The patch of target to be covered here is awkward because it is mixed. A greasy strip formed by helix residues I42 and I45 and strand residues V58, I60 and M68 lies beside charged D31, K49, D50 and E62, with polar H22, Y28, S38 and N46 around them. A binder has to bury side chains against the strip while answering each charge with its opposite. The target is Prp from Lactobacillaceae, a cysteine protease that processes a ribosomal protein. Every structure and every binding outcome below is a computer prediction; none has been measured.

Target, Prp: MIKAIFFQDQNSNFSSFSITGHAESGPYGQDIVCAAVSGLSITIINGLKDIANDNPQVIIDEDNGGLMKVDKLSSQHDTQILLETFYNGIADMAESYPKNLTLKLKTQ

Starting binder, 81 residues: GMTEQDERAEDIVQALSIYVPLIKGLLERGIQREEDLRFFEAEVRYYRRKIEALHGVEPEYLEAAKEKLEELKAAVEEYRQ

Modelled complex:
């Protein structure tokens, strides 16, 4: 099961997200869903840096169940538009592939 | 019919079929970031281990997975340079 978690601050700005479960076994379609999520994540991270001129902290750790974590997202408008777009894309995929992907939204 | 091992091999092929054009597209646009390289290198290692763990898979599924992994490895090597 791939697990996507997004965190929002008190002003509903996305501050971080994490994606785990890449190395976990799962039902048929697990690897393709993981690849789709990862591809979207890479695209968004590059957009944050190149288009929004943000400087997020990116951590990738394959050894503990597969981890991608992005911290220190700024509250600037362009960053938040990209993260809202990303969140909606993940939500659509989680609705389409409920056996492979879950999505949680948390407030910090 | 397909066995669980054949399905795992097919799942690997489909996932690698997403990664190969992704990394090639990044290279064509001149985007070569170290964290992207590290991600794809880790994916090569991960899928190599998954393919090595396959047992009793029909040869056509195993060969398809191996071939697609070689495509990714070649793209990663090009991206590294």
């Amino acid at each position: 099961m791939i697990k996507a978690i997004f965190f929002q601050d008190q002003n509903s700005n996305f501050s971080s997200f994490s994606i785990t479960g890449h190395a976990e076994s799962g039902p048929y379609g697990q690897d393709i869903v993981c690849a789709a999520v990862s591809g979207l994540s890479i695209t968004i991270i590059n957009g944050l840096k190149d288009i929004a001129n943000d400087n997020p902290q990116v951590i990738i750790d394959e050894d503990n169940g597969g981890l991608m974590k992005v911290d220190k997202l700024s509250s600037q408008h362009d960053t938040q538009i990209l993260l809202e777009t990303f969140y909606n894309g993940i939500a659509d995929m989680a609705e389409s592939y409920p056996k492979n992907l879950t999505l949680k939204l948390k407030t910090q | 019919g397909m066995t669980e091992q054949d399905e795992r091999a097919e799942d690997i092929v489909q996932a690698l079929s997403i990664y190969v054009p992704l990394i090639k597209g990044l290279l064509e646009r001149g985007i070569q970031r170290e964290e992207d390289l590290r991600f794809f290198e880790a994916e090569v290692r991960y899928y190599r281990r998954k393919i090595e763990a396959l047992h009793g898979v029909e040869p056509e599924y195993l060969e398809a997975a191996k071939e697609k992994l070689e495509e990714l490895k070649a793209a990663v090597e090009e991206y590294r340079q």

The starting binder is the first baseline. Its helix 1 runs along Y28 to S38, the loop residue R33 reaches N46, K49 and D50, and helix 2 covers I42, E62, H22 and D31.

### Mutant 1

Relative to the baseline, D11E, Q14N, F39W and F40R together are predicted to bind much worse, so the baseline stays. In the baseline, D11 on helix 1 hydrogen-bonds to the backbone of the target's G29 and D31, and Q14 rests on I32. On helix 2, F39 covers S38 and I42, and F40 also touches I42. The mutant yields no trustworthy bound model, so its new contacts can't be read. F40R may contribute by placing a charge against greasy I42, but the four mutations are not separated.

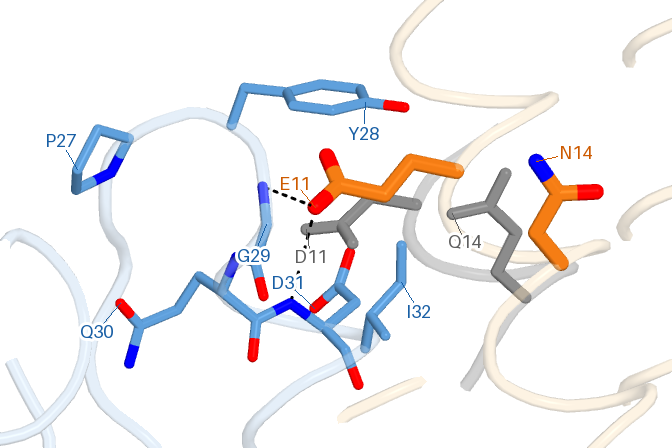
Close-up of D11E and Q14N near target residues Y28, G29, D31 and I32, with the old side chains gray, the new ones orange and the target's residues blue. Dashes in these pictures mark polar contacts in a single prediction; the description keeps to bonds found in a majority of the models.

### Mutant 2

V13Y with R33K is a predicted gain for binding, and this mutant becomes the baseline. R33, in the loop between the helices, starts with a hydrogen bond to N46, a salt bridge with D50 and contact with K49. K33 keeps the D50 salt bridge and lies against N46 and K49, but loses the hydrogen bond. Position 13 on helix 1 has no lasting target contact before or after, and E43 loses its hydrogen bond to H22. The contacts do not explain the gain.

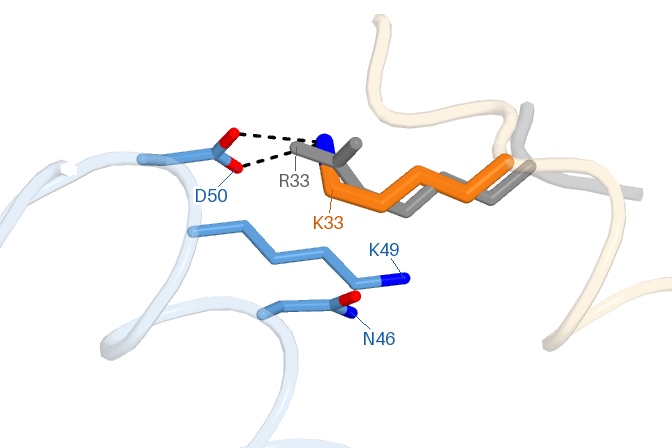
Close-up of R33K beside target residues N46, K49 and D50.

### Mutant 3

Variant L22F, I31L, K33N, Y46R: predicted target affinity versus the baseline is lower, and the baseline stays. Some contacts improve. F22 on helix 1 sits more fully on G39 and I42 than L22 does, and R46 on helix 2 gains a salt bridge with D31 while still touching H22. L31 makes only a slight contact, as I31 does. In the loop, N33 hydrogen-bonds to N46 but gives up K33's salt bridge with D50. Losing that charge pair may outweigh the gains.

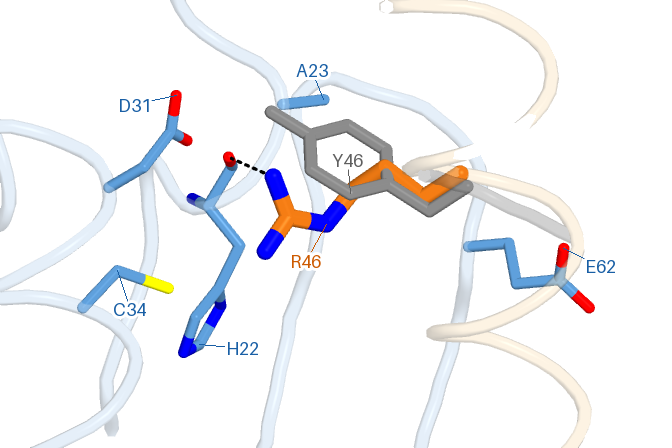
Close-up of Y46R near target residues H22, A23 and D31.

### Mutant 4

Relative to the baseline, L22I, K33R and Y46E together are predicted to bind worse, and the baseline is kept. R33 holds the D50 salt bridge and adds a hydrogen bond to N46, while I22 rests on G39. The visible loss is on helix 2: Y46 lies against H22 and hydrogen-bonds to the backbone of A23, whereas E46 keeps only contact with A23. Swapping a broad aromatic ring for a smaller, charged side chain is a likely cause.

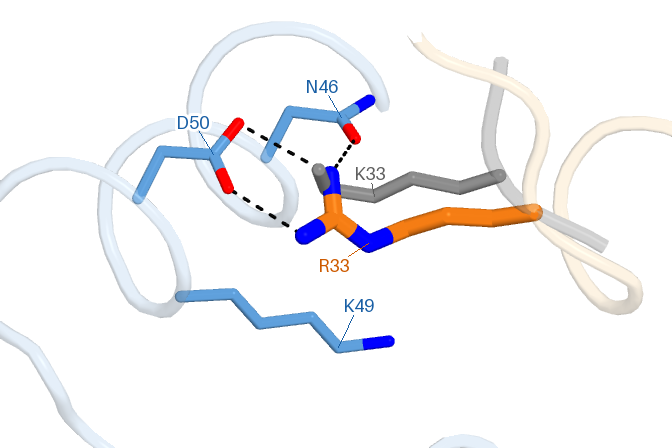
Close-up of K33R near target residues N46, K49 and D50.

### Mutant 5

R38E with Y46E is a predicted loss for binding, so the baseline does not change. R38, on helix 2, has no lasting target contact in this baseline, and E38 gains one with I60. R45 also picks up a salt bridge with E62. Against this, E46 again gives up Y46's contact with H22 and its hydrogen bond to the backbone of A23. The missing aromatic ring is again the likeliest reason, though the pair is not separated.

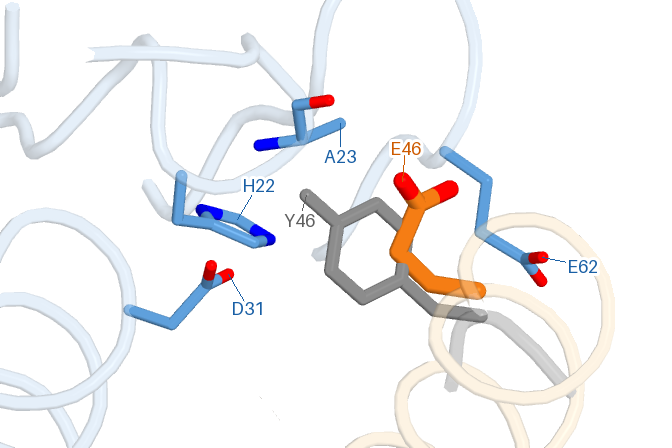
Close-up of Y46E near target residues H22, A23 and D31.

### Mutant 6

Variant A15L, K33Q, E43D: predicted target affinity versus the baseline is much lower, and the baseline stays. A15 is a small helix 1 residue lying against D31, K33 pairs with D50, and E43 on helix 2 only grazes H22. No reliable bound model emerges for the mutant. K33Q removes the positive charge that faces D50, which may hurt, but the size of the drop cannot be assigned to any one mutation.

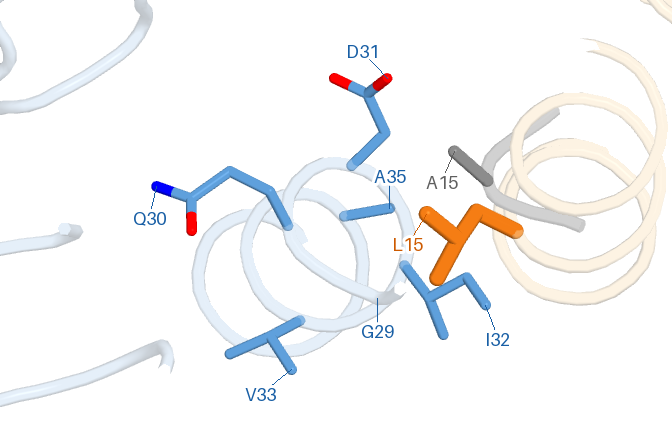
Close-up of A15L laid onto the earlier design's pose, near target residues Q30, D31 and I32.

### Mutant 7

Relative to the baseline, E7F, D11E and E35I together are predicted to bind worse, and the baseline is retained. On helix 1, F7 makes fuller contact with Y28 than E7 does, and E11 keeps most of D11's hydrogen bonds to the target backbone. At the start of helix 2, E35 has a salt bridge with K49; I35 trades it for contact with V58 and I60. Leaving K49 without its charge partner may cost more than the greasy contact returns.

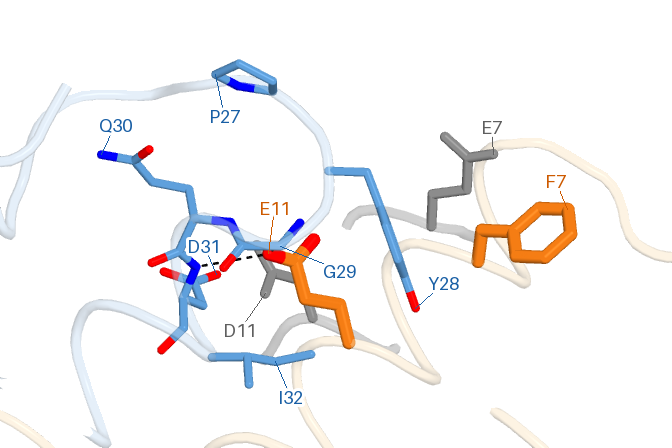
Close-up of E7F and D11E near target residues Y28, G29, D31 and I32.

### Mutant 8

E43S with R49Q is a large predicted loss for binding, and the baseline stands. Both residues are on helix 2, and both make only slight contact in the baseline, E43 with H22 and R49 with D63. Each mutation removes a charge and shortens or neutralizes the side chain. The mutant has no dependable bound model, and contacts this small do not explain so large a drop.

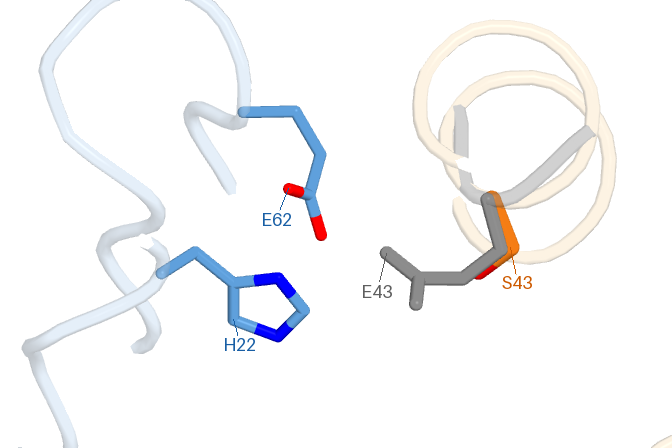
Close-up of E43S laid onto the earlier design's pose, near target residues H22 and E62.

### Mutant 9

Variant P21G, K33R, D36M: predicted target affinity versus the baseline is higher, and this mutant becomes the baseline. R33 keeps the D50 salt bridge and regains the hydrogen bond to N46. On helix 2, D36 gives up its own hydrogen bond to N46, and M36 instead covers I42 and I45. L26 now touches I42, and R45 pairs with E62. G21, like P21, has no lasting target contact. Burying a greasy side chain against two isoleucines plausibly helps, though the three mutations arrive together.

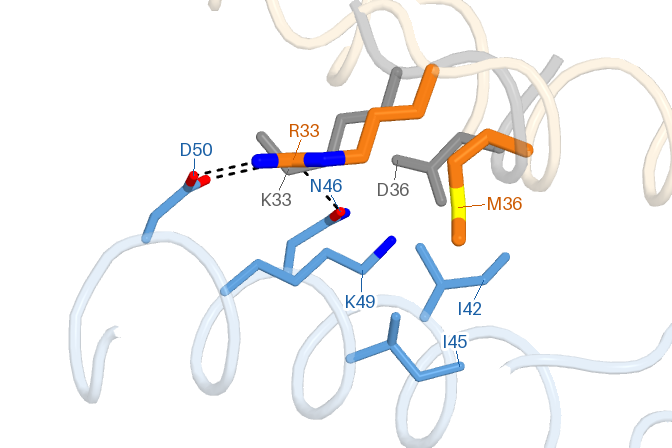
Close-up of K33R and D36M near target residues I42, I45, N46 and D50.

### Mutant 10

Relative to the baseline, E35W with R38K is predicted to bind much worse, so the baseline stays. Both positions are on helix 2. E35 has a salt bridge with K49 and touches V58, while R38 has a salt bridge with E62. No believable bound model is obtained. K38 keeps its positive charge, whereas W35 cannot pair with K49, so E35W is the more suspect mutation, without proof.

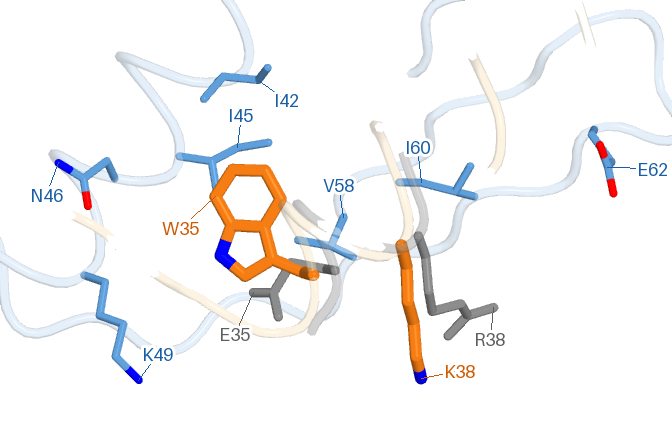
Close-up of E35W and R38K near target residues K49, V58, I60 and E62.

### Mutant 11

Y19L, A42Y, R49Y and K50V together are a large predicted loss for binding, and the baseline is unchanged. Y19 on helix 1 rests on A35. On helix 2, A42 and R49 make slight contacts around E62 and D63, and K50 has a salt bridge with D31. The bound model cannot be trusted. K50V leaves D31 without that positive partner, a plausible part of the loss, but four mutations move at once.

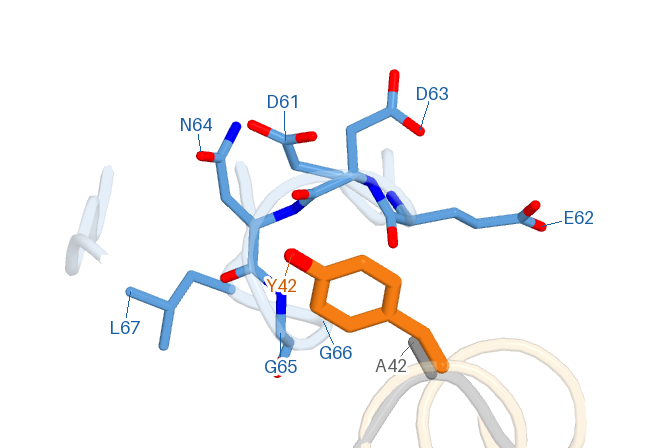
Close-up of A42Y laid onto the earlier design's pose, near target residues E62, G65 and G66.

### Mutant 12

Variant E10P, R38D, F39L, K50L: predicted target affinity versus the baseline is much lower, and the baseline holds. E10 on helix 1 just reaches Y28. On helix 2, R38 pairs with E62, F39 covers S38, I42, G66 and M68, and K50 pairs with D31. The mutant's binding pose is unresolved. K50L again removes the charge facing D31, one possible cause among four mutations.

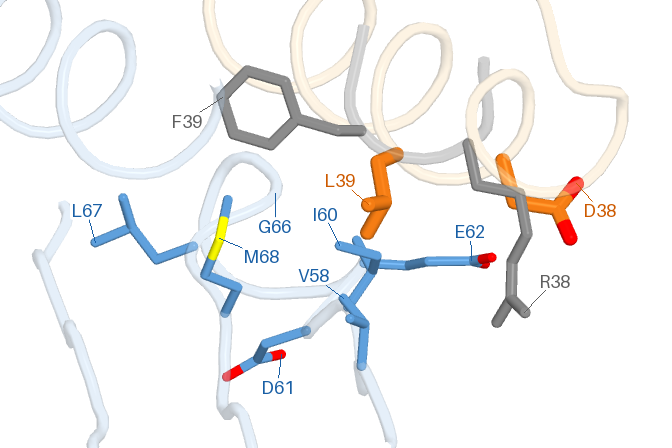
Close-up of R38D and F39L laid onto the earlier design's pose, near target residues E62, G66 and M68.

### Mutant 13

Relative to the baseline, L22I, L27K, R38E and E58D together are predicted to bind better, and this mutant becomes the baseline. I22 on helix 1 touches I42 as well as G39. On helix 2, E38 gives up R38's salt bridge with E62 and lies against I60, while R45 still pairs with E62. Positions 27 and 58 have no lasting target contact. M36, F39 and E43 each lose a contact, with I45, G66 and G65 respectively. With gains and losses mixed, the contacts do not settle the cause.

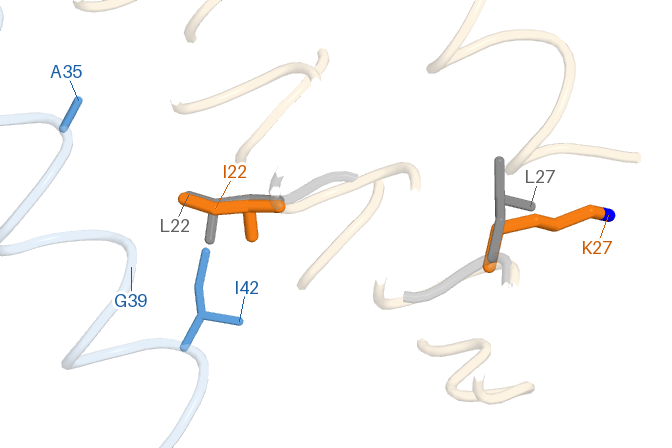
Close-up of L22I and L27K near target residues A35, G39 and I42.

### Mutant 14

A42P with Y46Q is a large predicted loss for binding, and the baseline stays. Both residues are on helix 2: A42 lies against E62, and Y46 covers H22 and A23 and hydrogen-bonds to the backbone of H22. The modelling gives no secure pose. Proline tends to disrupt a helix, which could disturb the whole face, but Y46Q also removes an aromatic ring, and the two are not separated.

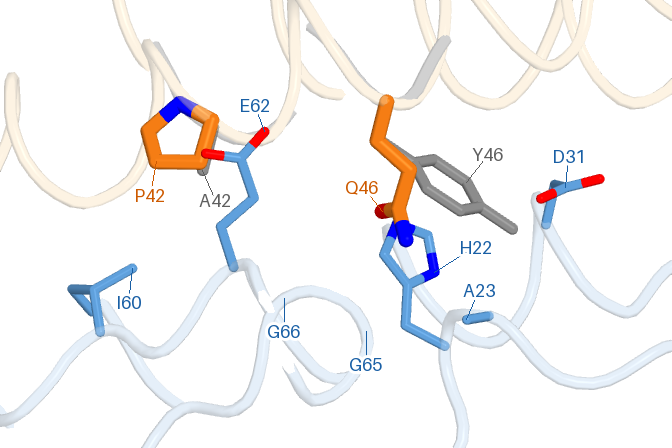
Close-up of A42P and Y46Q laid onto the earlier design's pose, near target residues H22, A23 and E62.

### Mutant 15

Variant I22L, F39M, E43G, R45V: predicted target affinity versus the baseline is much lower, and the baseline stays. I22 covers G39 and I42; F39 covers S38, I42, I60 and M68; E43 hydrogen-bonds to H22; and R45 pairs with E62. The mutant's pose is too uncertain to compare. V45 cannot replace the charge facing E62, a likely contributor, though no mutation is isolated.

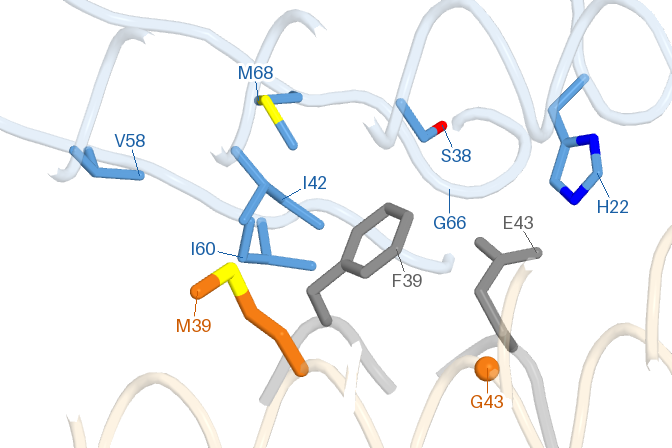
Close-up of F39M and E43G laid onto the earlier design's pose, near target residues H22, I42, I60 and M68.

### Mutant 16

Relative to the baseline, A15W, Y19F, E38L and R45I together are predicted to bind much worse, and the baseline stays. On helix 1, A15 lies against D31, and Y19 touches A35 and hydrogen-bonds to S38, a bond phenylalanine cannot make. On helix 2, E38 covers I60 and R45 pairs with E62. Again no usable bound model results. A15W puts a very large side chain where a small one fits, a plausible but unproven cause.

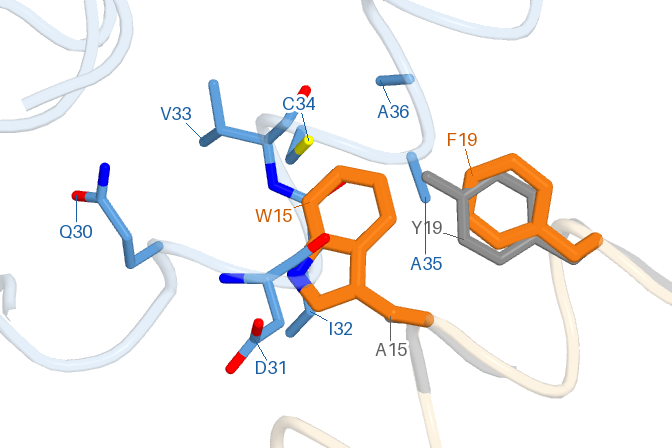
Close-up of A15W and Y19F laid onto the earlier design's pose, near target residues D31, C34 and A35.

### What this target wants

The overall best is mutant 13, predicted to bind far better than the starting binder, with a confidently modelled interface.

Final binder: GMTEQDERAEDIYQALSIYVGIIKGLKERGIQREEMLEFFEAEVRYYRRKIEALHGVDPEYLEAAKEKLEELKAAVEEYRQ

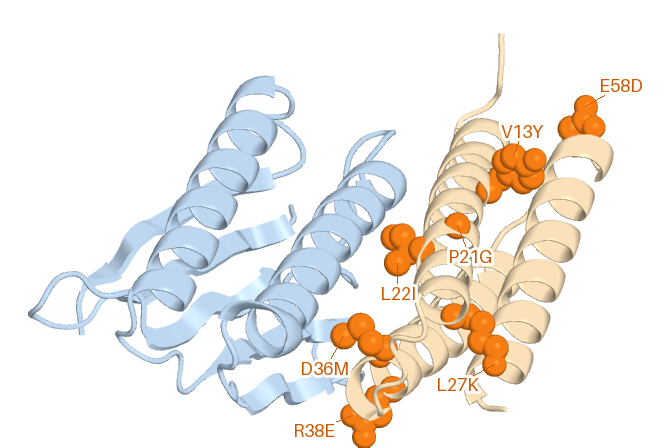
The whole final complex, target pale blue and binder pale orange, with the side chains that differ from the start as orange spheres.

The predictions favor charge pairing around a greasy center. Binder position 33 appears to want a positive side chain for D50: lysine and arginine both occur in improved mutants, while asparagine and glutamine occur only in losing ones. E35 facing K49, R45 facing E62 and K50 facing D31 are best kept, since every greasy replacement tried there loses, always alongside other mutations.

In the center, M36 and F39 suit the strip around I42. Tryptophan, leucine and methionine at 39 all appear in losing mutants. Isoleucine at 22 is acceptable, having appeared in both a losing and a winning mutant.

Y46 is the clearest position to leave alone. Arginine, glutamate and glutamine all lose there, and the mutations that accompany Y46E in its two losing mutants all recur in winning ones, though against other baselines.

Small A15 and A42 look safer than bulky residues, or than proline at 42. D11 is better left as it is, since both mutants with D11E lose. Position 38 is less clear: glutamate appears in one loss and one gain. Most of these lessons come from grouped mutations, so they are leanings to test singly, not rules.